Reshaping a minibinder against a universal stress protein

This site on a universal stress protein from Alicyclobacillus poses a mixed chemical problem. A binder has to satisfy the backbone of an exposed strand edge, cover the leucines and valines around it, and accommodate charged side chains of both signs nearby.

The target sequence is: MRVMWAVSGRDLSAQAVRTVENMLRTSPDTELIILHVSQGHASFYQRSNLGSTLHLSEPEREIVEALQRLVHQHFSHWPGRVRFRHEMGVPSQVIVKAAREEAVDLVILGRHGRALAERVPVGRVARAVLQHLDVDVLLVR

The starting binder, 65 residues long, is: MILEILFIDPDDPDNPRVRTSEEAGLSPEELARAVRILSMAFSPEELAEMQAPGRRDVLVRLRPR

The two are predicted to dock like this:
Amino acid sequence: MRVMWAVSGRDLSAQAVRTVENMLRTSPDTELIILHVSQGHASFYQRSNLGSTLHLSEPEREIVEALQRLVHQHFSHWPGRVRFRHEMGVPSQVIVKAAREEAVDLVILGRHGRALAERVPVGRVARAVLQHLDVDVLLVR
Amino acid sequence: MILEILFIDPDDPDNPRVRTSEEAGLSPEELARAVRILSMAFSPEELAEMQAPGRRDVLVRLRPR
């Protein structure tokens, strides 16, 4: 089974790490792709001088580097079964595109914040992914 | 045992709803797929905790029929 876990921020949820580790342990054929989507900013000067390119802000570069270290830390003992993928763009659009490109069987996403879990259980990115992606989805905290 | 399942209404796609597996009317195949995902993702202790009243820590959306 091929699983894509979309992550945001510089930390990995402990519950989500346990979840994906359980899947790796339970099924030897499970492959995990950890996807992070950065919302890059094209600066006016960069578009004017070099053509259109997207650049990471310095804080976002730190997030990507921290995530790469955490992925190595948690998952280096699953050889050939875990991969980190970094993309720039609109998170929901990138998640849908990447999940199709990788032919994943399951997407794991974070849920919306605490206040909405009881009344409106999913965040804006998750709702957009659910509308456009025809694979099984697991929403975790 | 009640699974919480996320449904997208084709007539109101911006407003997904959470339903129990009983309310959703899952086919035997759909239920088996949901159980397989949850059993791979969670230990028996974690599954028991998620079924406590008022707990909505995890939702599964099965692919459309």

All structures and binding changes here are computational predictions, unconfirmed by measurement. In the starting model, the binder's third strand pairs with target V137 and L139, while its first helix lies against target M23 and L106. Each trial makes a replacement in the current lead, initially this design, and is judged against it.

Trial 1 is R61H, in the third strand. The arginine hydrogen-bonds to the backbone of target L130, L133 and V135 and rests against L130 and V137. The variant is level by the score. Histidine keeps the L130 contact and the main-chain pairing with V137, so the arginine's additional bonds appear dispensable.

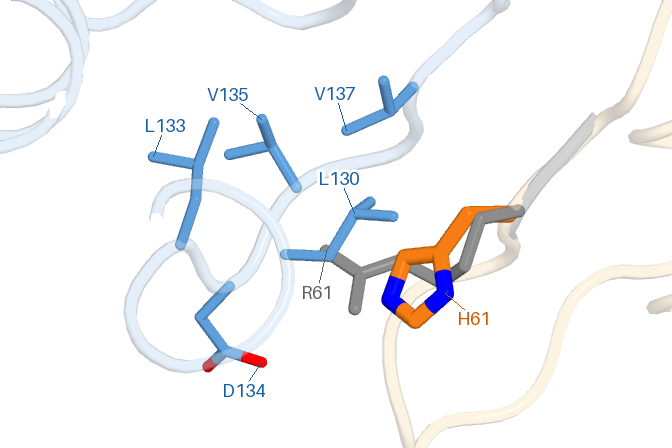
R61H beside target L130, L133, D134, V135 and V137, with the old side chain gray, the new one orange and target residues blue. In every panel, a dashed line is a polar contact in that particular model; the discussion ignores those that don't recur across predictions.

Trial 2, P64R, changes a proline in the binder's tail that touches target D134. The score does not separate the two designs. The new residue makes a backbone hydrogen bond to D134, while binder P13 and D14 lose theirs to target Q131, perhaps an even trade.

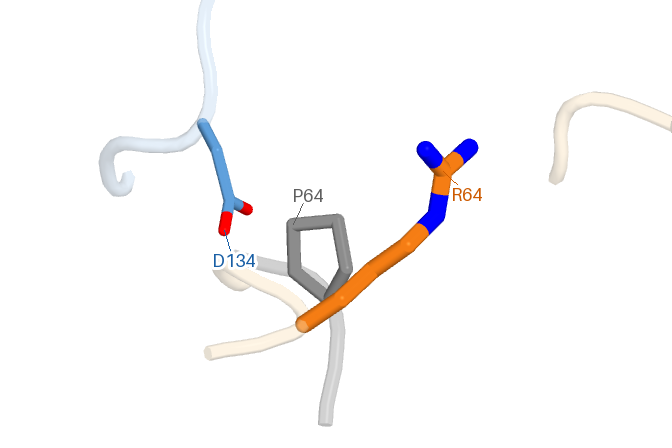
P64R with target D134.

In trial 3, E4Y replaces a first-strand glutamate that has no lasting contact with the target. The result is superior by the score and becomes the current lead. Tyrosine finds no steady partner either, but binder P16 now meets target V122 and binder I37 meets target L138, while binder D14 and P64 lose contacts. Any benefit seems indirect, possibly reflecting tyrosine's preference for strands.

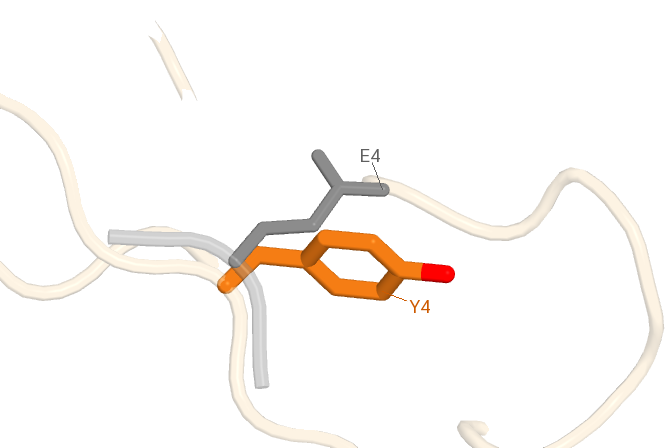
E4Y, with no target residue near enough to draw.

Trial 4 is D57E, in the loop before the third strand. The aspartate has a salt bridge to target R141 and a backbone hydrogen bond to target R111. By the score, little changes. Glutamate retains both interactions, suggesting that either length of acidic side chain fits.

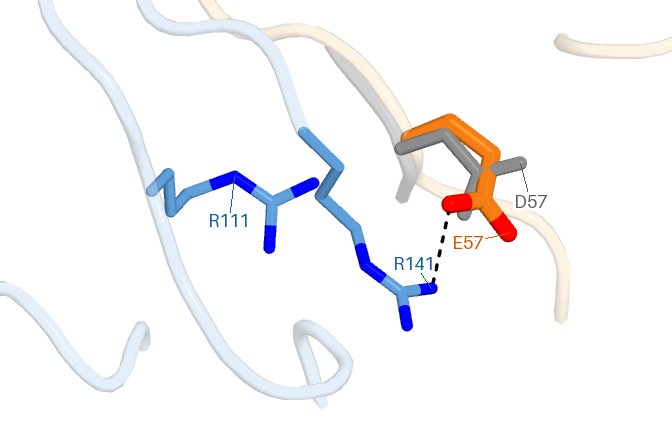
D57E with target R111 and R141.

Trial 5 makes R33S in the first helix, where the arginine forms a salt bridge with target D136. This design is inferior by the score. Serine still hydrogen-bonds to D136, but binder R63 also loses its salt bridge there, and binder I37 leaves target L138. A neutral hydroxyl is probably a poor substitute for charge pairing.

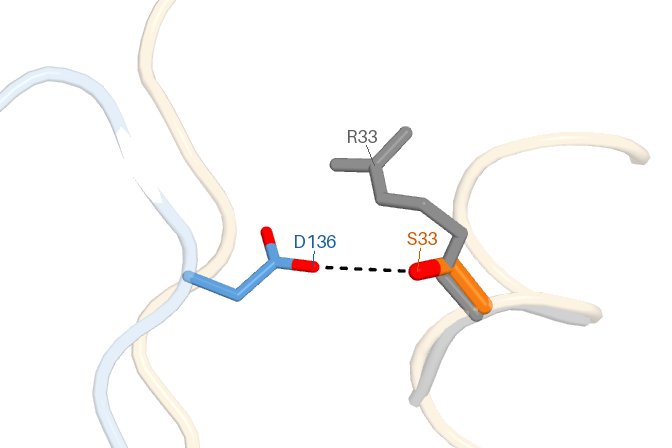
R33S with target D136.

Trial 6, V60L, enlarges a third-strand valine that only grazes target V137 and L138. The two designs are comparable by the score. Leucine reaches L138 as binder I37 loses it, so one nonpolar contact may simply replace another.

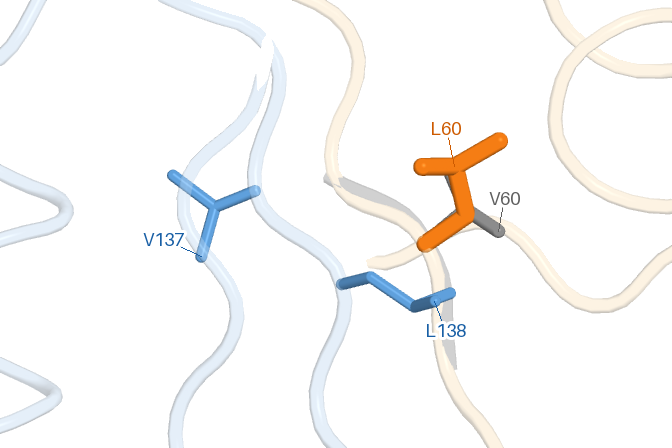
V60L with target V137 and L138.

Trial 7 is L59I. This leucine pairs its backbone with target L139 and lies against both L139 and R111. The outcome is a tie by the score. Isoleucine preserves these interactions and adds target V120, while binder M40 loses its packing against target M23. Either aliphatic shape apparently serves.

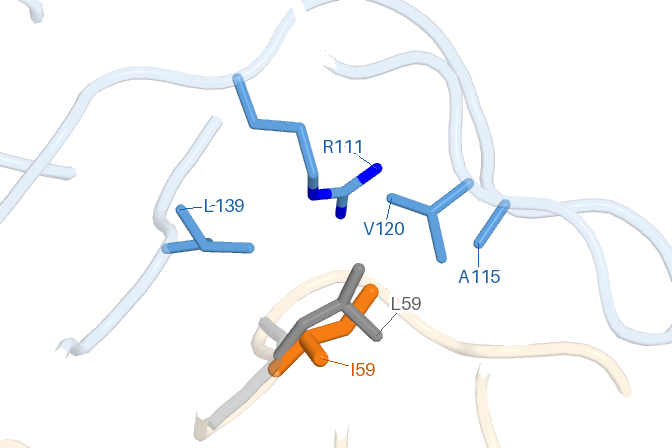
L59I with target R111, A115, V120 and L139.

In trial 8, D57I replaces the aspartate that engages target R111 and R141. The variant is far inferior by the score. Isoleucine holds no steady contact, and neighboring binder R56 also loses its backbone bond to R111. The carboxylate likely anchors this loop to a basic patch, which a hydrocarbon cannot do.

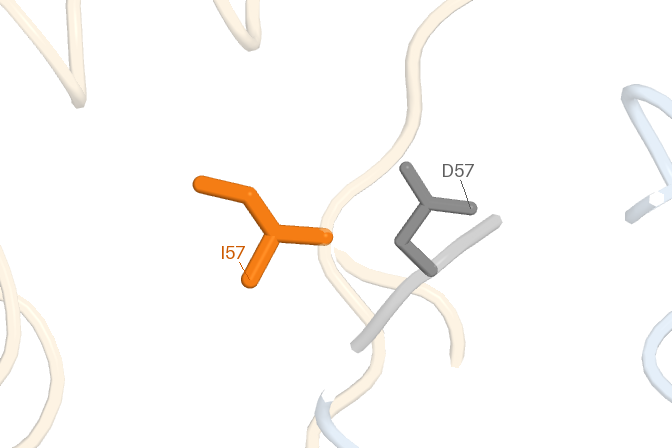
D57I, with the old binder laid onto the new pose and no target residue near enough to draw.

Trial 9, E29D, shortens a first-helix glutamate with no stable target partner. It leaves the score essentially unchanged. Aspartate also stays out of the interface and keeps the charge, which plausibly explains the indifference.

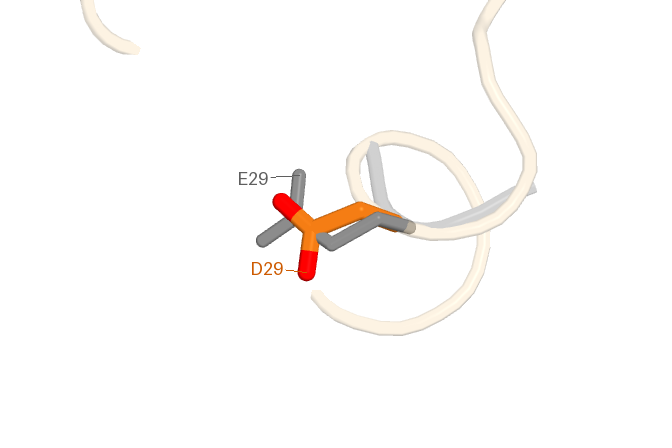
E29D, with no target residue within drawing range.

Trial 10 is I37L, at a first-helix position that sits against target L106, D136 and L138. It is about equal to the current lead by the score. Leucine keeps only L106, but binder E46 gains a hydrogen bond to target Q15 and binder P64 returns to target D134, which may compensate.

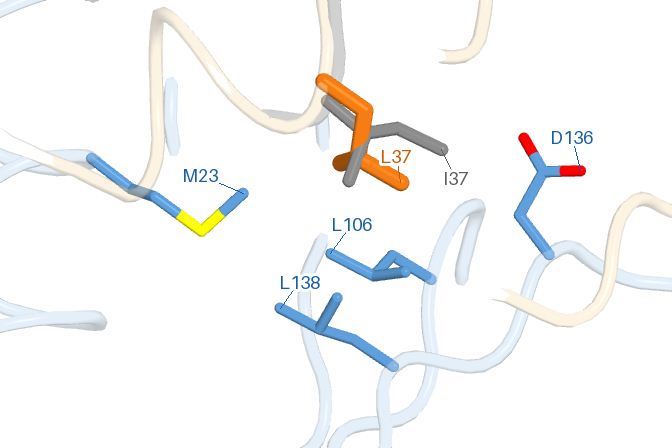
I37L with target M23, L106, D136 and L138.

Trial 11, R61F, replaces the arginine that bonds to the backbone of target L130, L133 and V135. Phenylalanine proves inferior by the score. It retains the packing and strand pairing, while binder R63 takes over the bonds to L130 and L133 and gives up its salt bridge to target D136. Since histidine is tolerated without those bonds, the cost may come from that lost bridge, or from a wholly nonpolar ring beside backbone carbonyls.

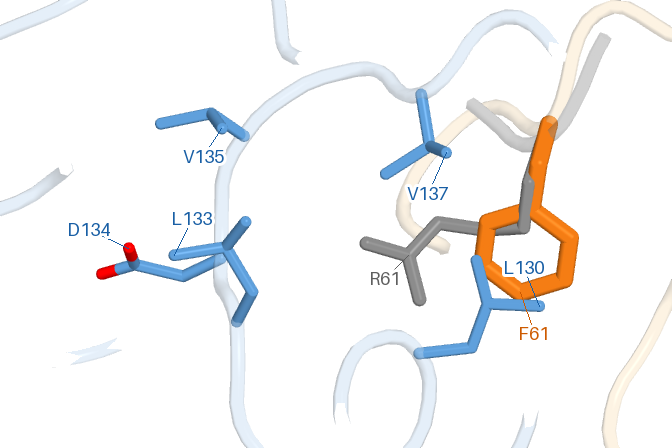
R61F with target L130, L133, D134, V135 and V137.

Trial 12 makes R63N. This arginine touches target V135 and holds target D136 through both a backbone hydrogen bond and a salt bridge. By the score, the replacement is inferior. Asparagine keeps the V135 contact and the backbone bond, and adds contacts with target D134, but these evidently do not repay the missing charge pair.

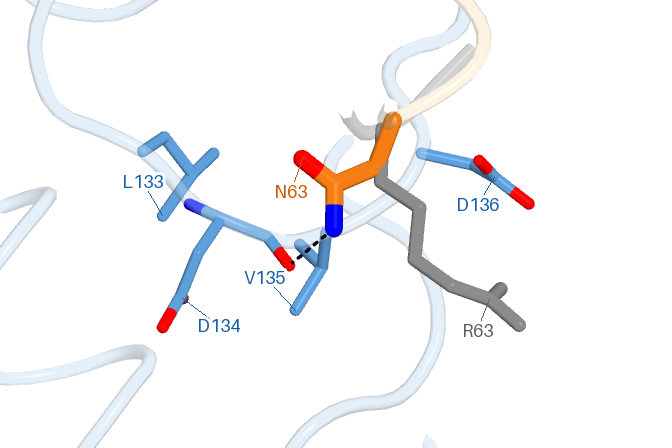
R63N with target L133, D134, V135 and D136.

Trial 13 is A41G, at the end of the first helix. The alanine touches target M23 and makes a backbone hydrogen bond to target N22. The variant is superior by the score, making E4Y+A41G the current lead. Glycine keeps the N22 bond, while both it and binder M40 now lack packing against M23. Lost contacts do not explain a gain; perhaps glycine relieves crowding or eases the turn out of the helix.

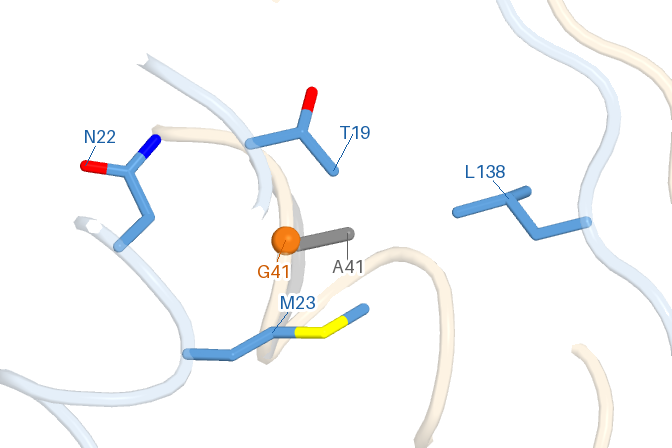
A41G with target T19, N22, M23 and L138.

In trial 14, G41N replaces that glycine, whose only contact is the bond to target N22. This is far inferior by the score. Asparagine presses against target T19 and L138, and the N22 bond disappears. With glycine ahead of both alanine and asparagine, the likely reading is that there is little room here.

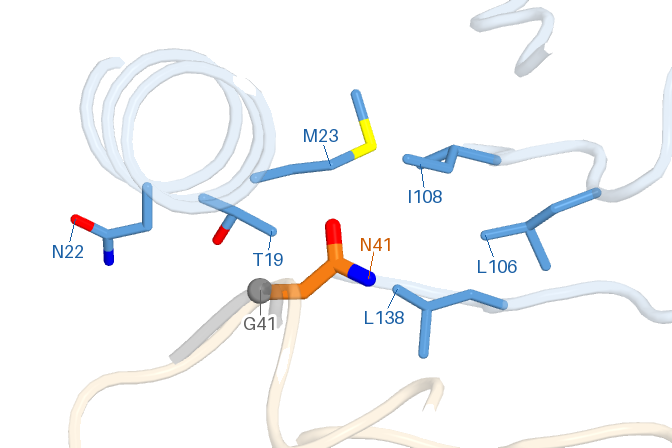
G41N with target T19, N22, M23, L106, I108 and L138.

Trial 15 is D57L. In the current lead, the aspartate bonds to target R111 and engages target R141 through backbone pairing, packing and a salt bridge. Leucine comes out far inferior by the score. It sustains none of these, and distant binder P16 loses target V122 and R127. Taken with the glutamate and isoleucine variants, this points to a need for negative charge.

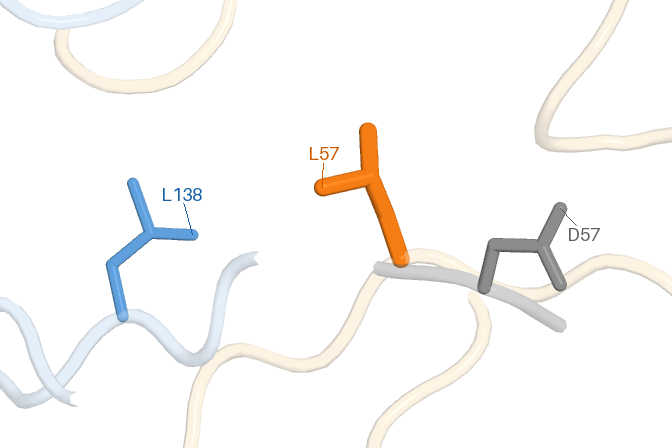
D57L with target L138, the old binder laid onto the new pose.

Trial 16, R61K, again changes the arginine that reaches the backbone of target L130, L133 and V135. The designs are on a par by the score, so arginine stays. Lysine keeps the L130 interactions and the main-chain pairing with target V137. As with histidine, a polar side chain seems sufficient.

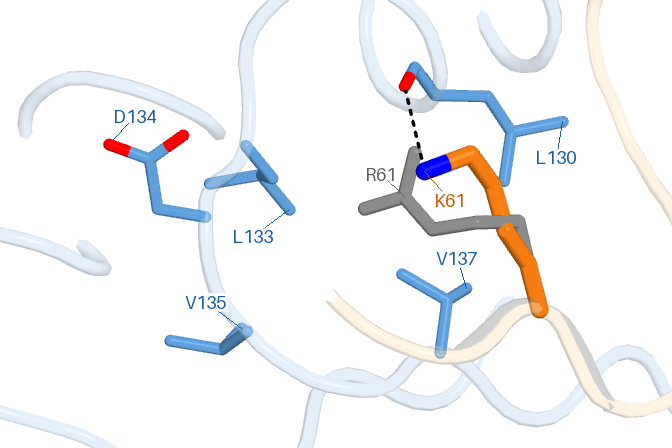
R61K with target L130, L133, D134, V135 and V137.

Trial 17 makes I37L in the E4Y+A41G background, where isoleucine still contacts target L106, D136 and L138. This time it is far inferior by the score. Leucine again keeps only L106, but now binder V18 and L59 lose target V120, and binder D57 loses its bond to target R111. Only A41G distinguishes this from trial 10, so the helix may depend more on isoleucine's fit once the methyl group one turn away is gone.

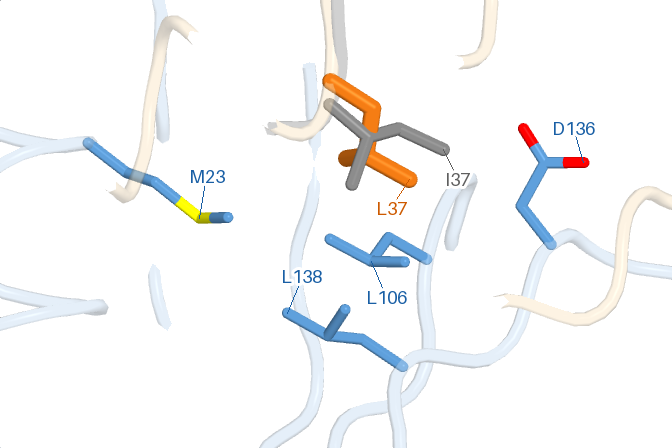
I37L with target M23, L106, D136 and L138.

Trial 18, M50V, changes a second-helix methionine that has no persistent target contact. Valine is superior by the score and is carried forward. It merely brushes target Q15, so the contacts offer little explanation; an effect on the binder's own packing is possible.

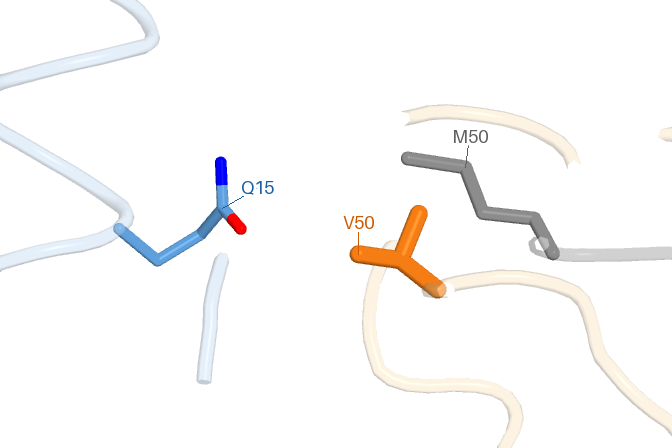
M50V with target Q15.

The best design overall is E4Y+A41G+M50V, far superior to the start by the score and with a confidently predicted interface.

Its sequence is: MILYILFIDPDDPDNPRVRTSEEAGLSPEELARAVRILSMGFSPEELAEVQAPGRRDVLVRLRPR

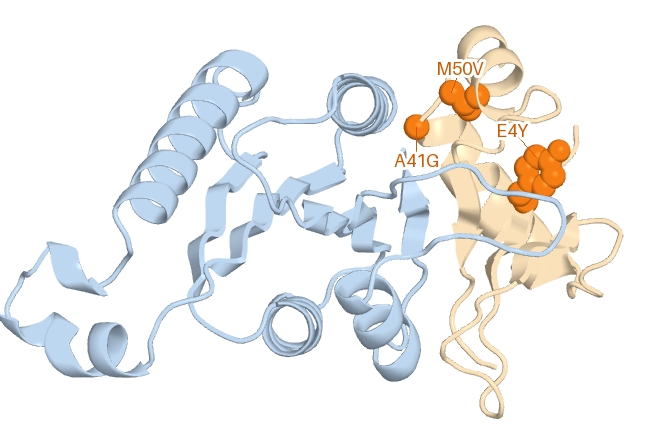
The whole final complex, with the target pale blue, the binder pale orange and the side chains that differ from the start as orange spheres.

The predictions favor a binder that pairs positions 59 and 61 with the backbone of target L139 and V137, with an aliphatic side chain at 59 and a polar one, arginine, lysine or histidine, at 61. Complementary charges flank that strand: aspartate or glutamate at binder 57 for target R141, and arginines at binder 33 and 63 for target D136. The first helix does best with isoleucine at 37, against target L106 and L138, and glycine at 41, beside target N22. Binder Y4 and V50 help for reasons the contacts leave open. For predicted binding, the things to avoid are aliphatic residues at 57, phenylalanine at 61, short neutral residues at 33 or 63, asparagine at 41, and leucine at 37 when 41 is glycine.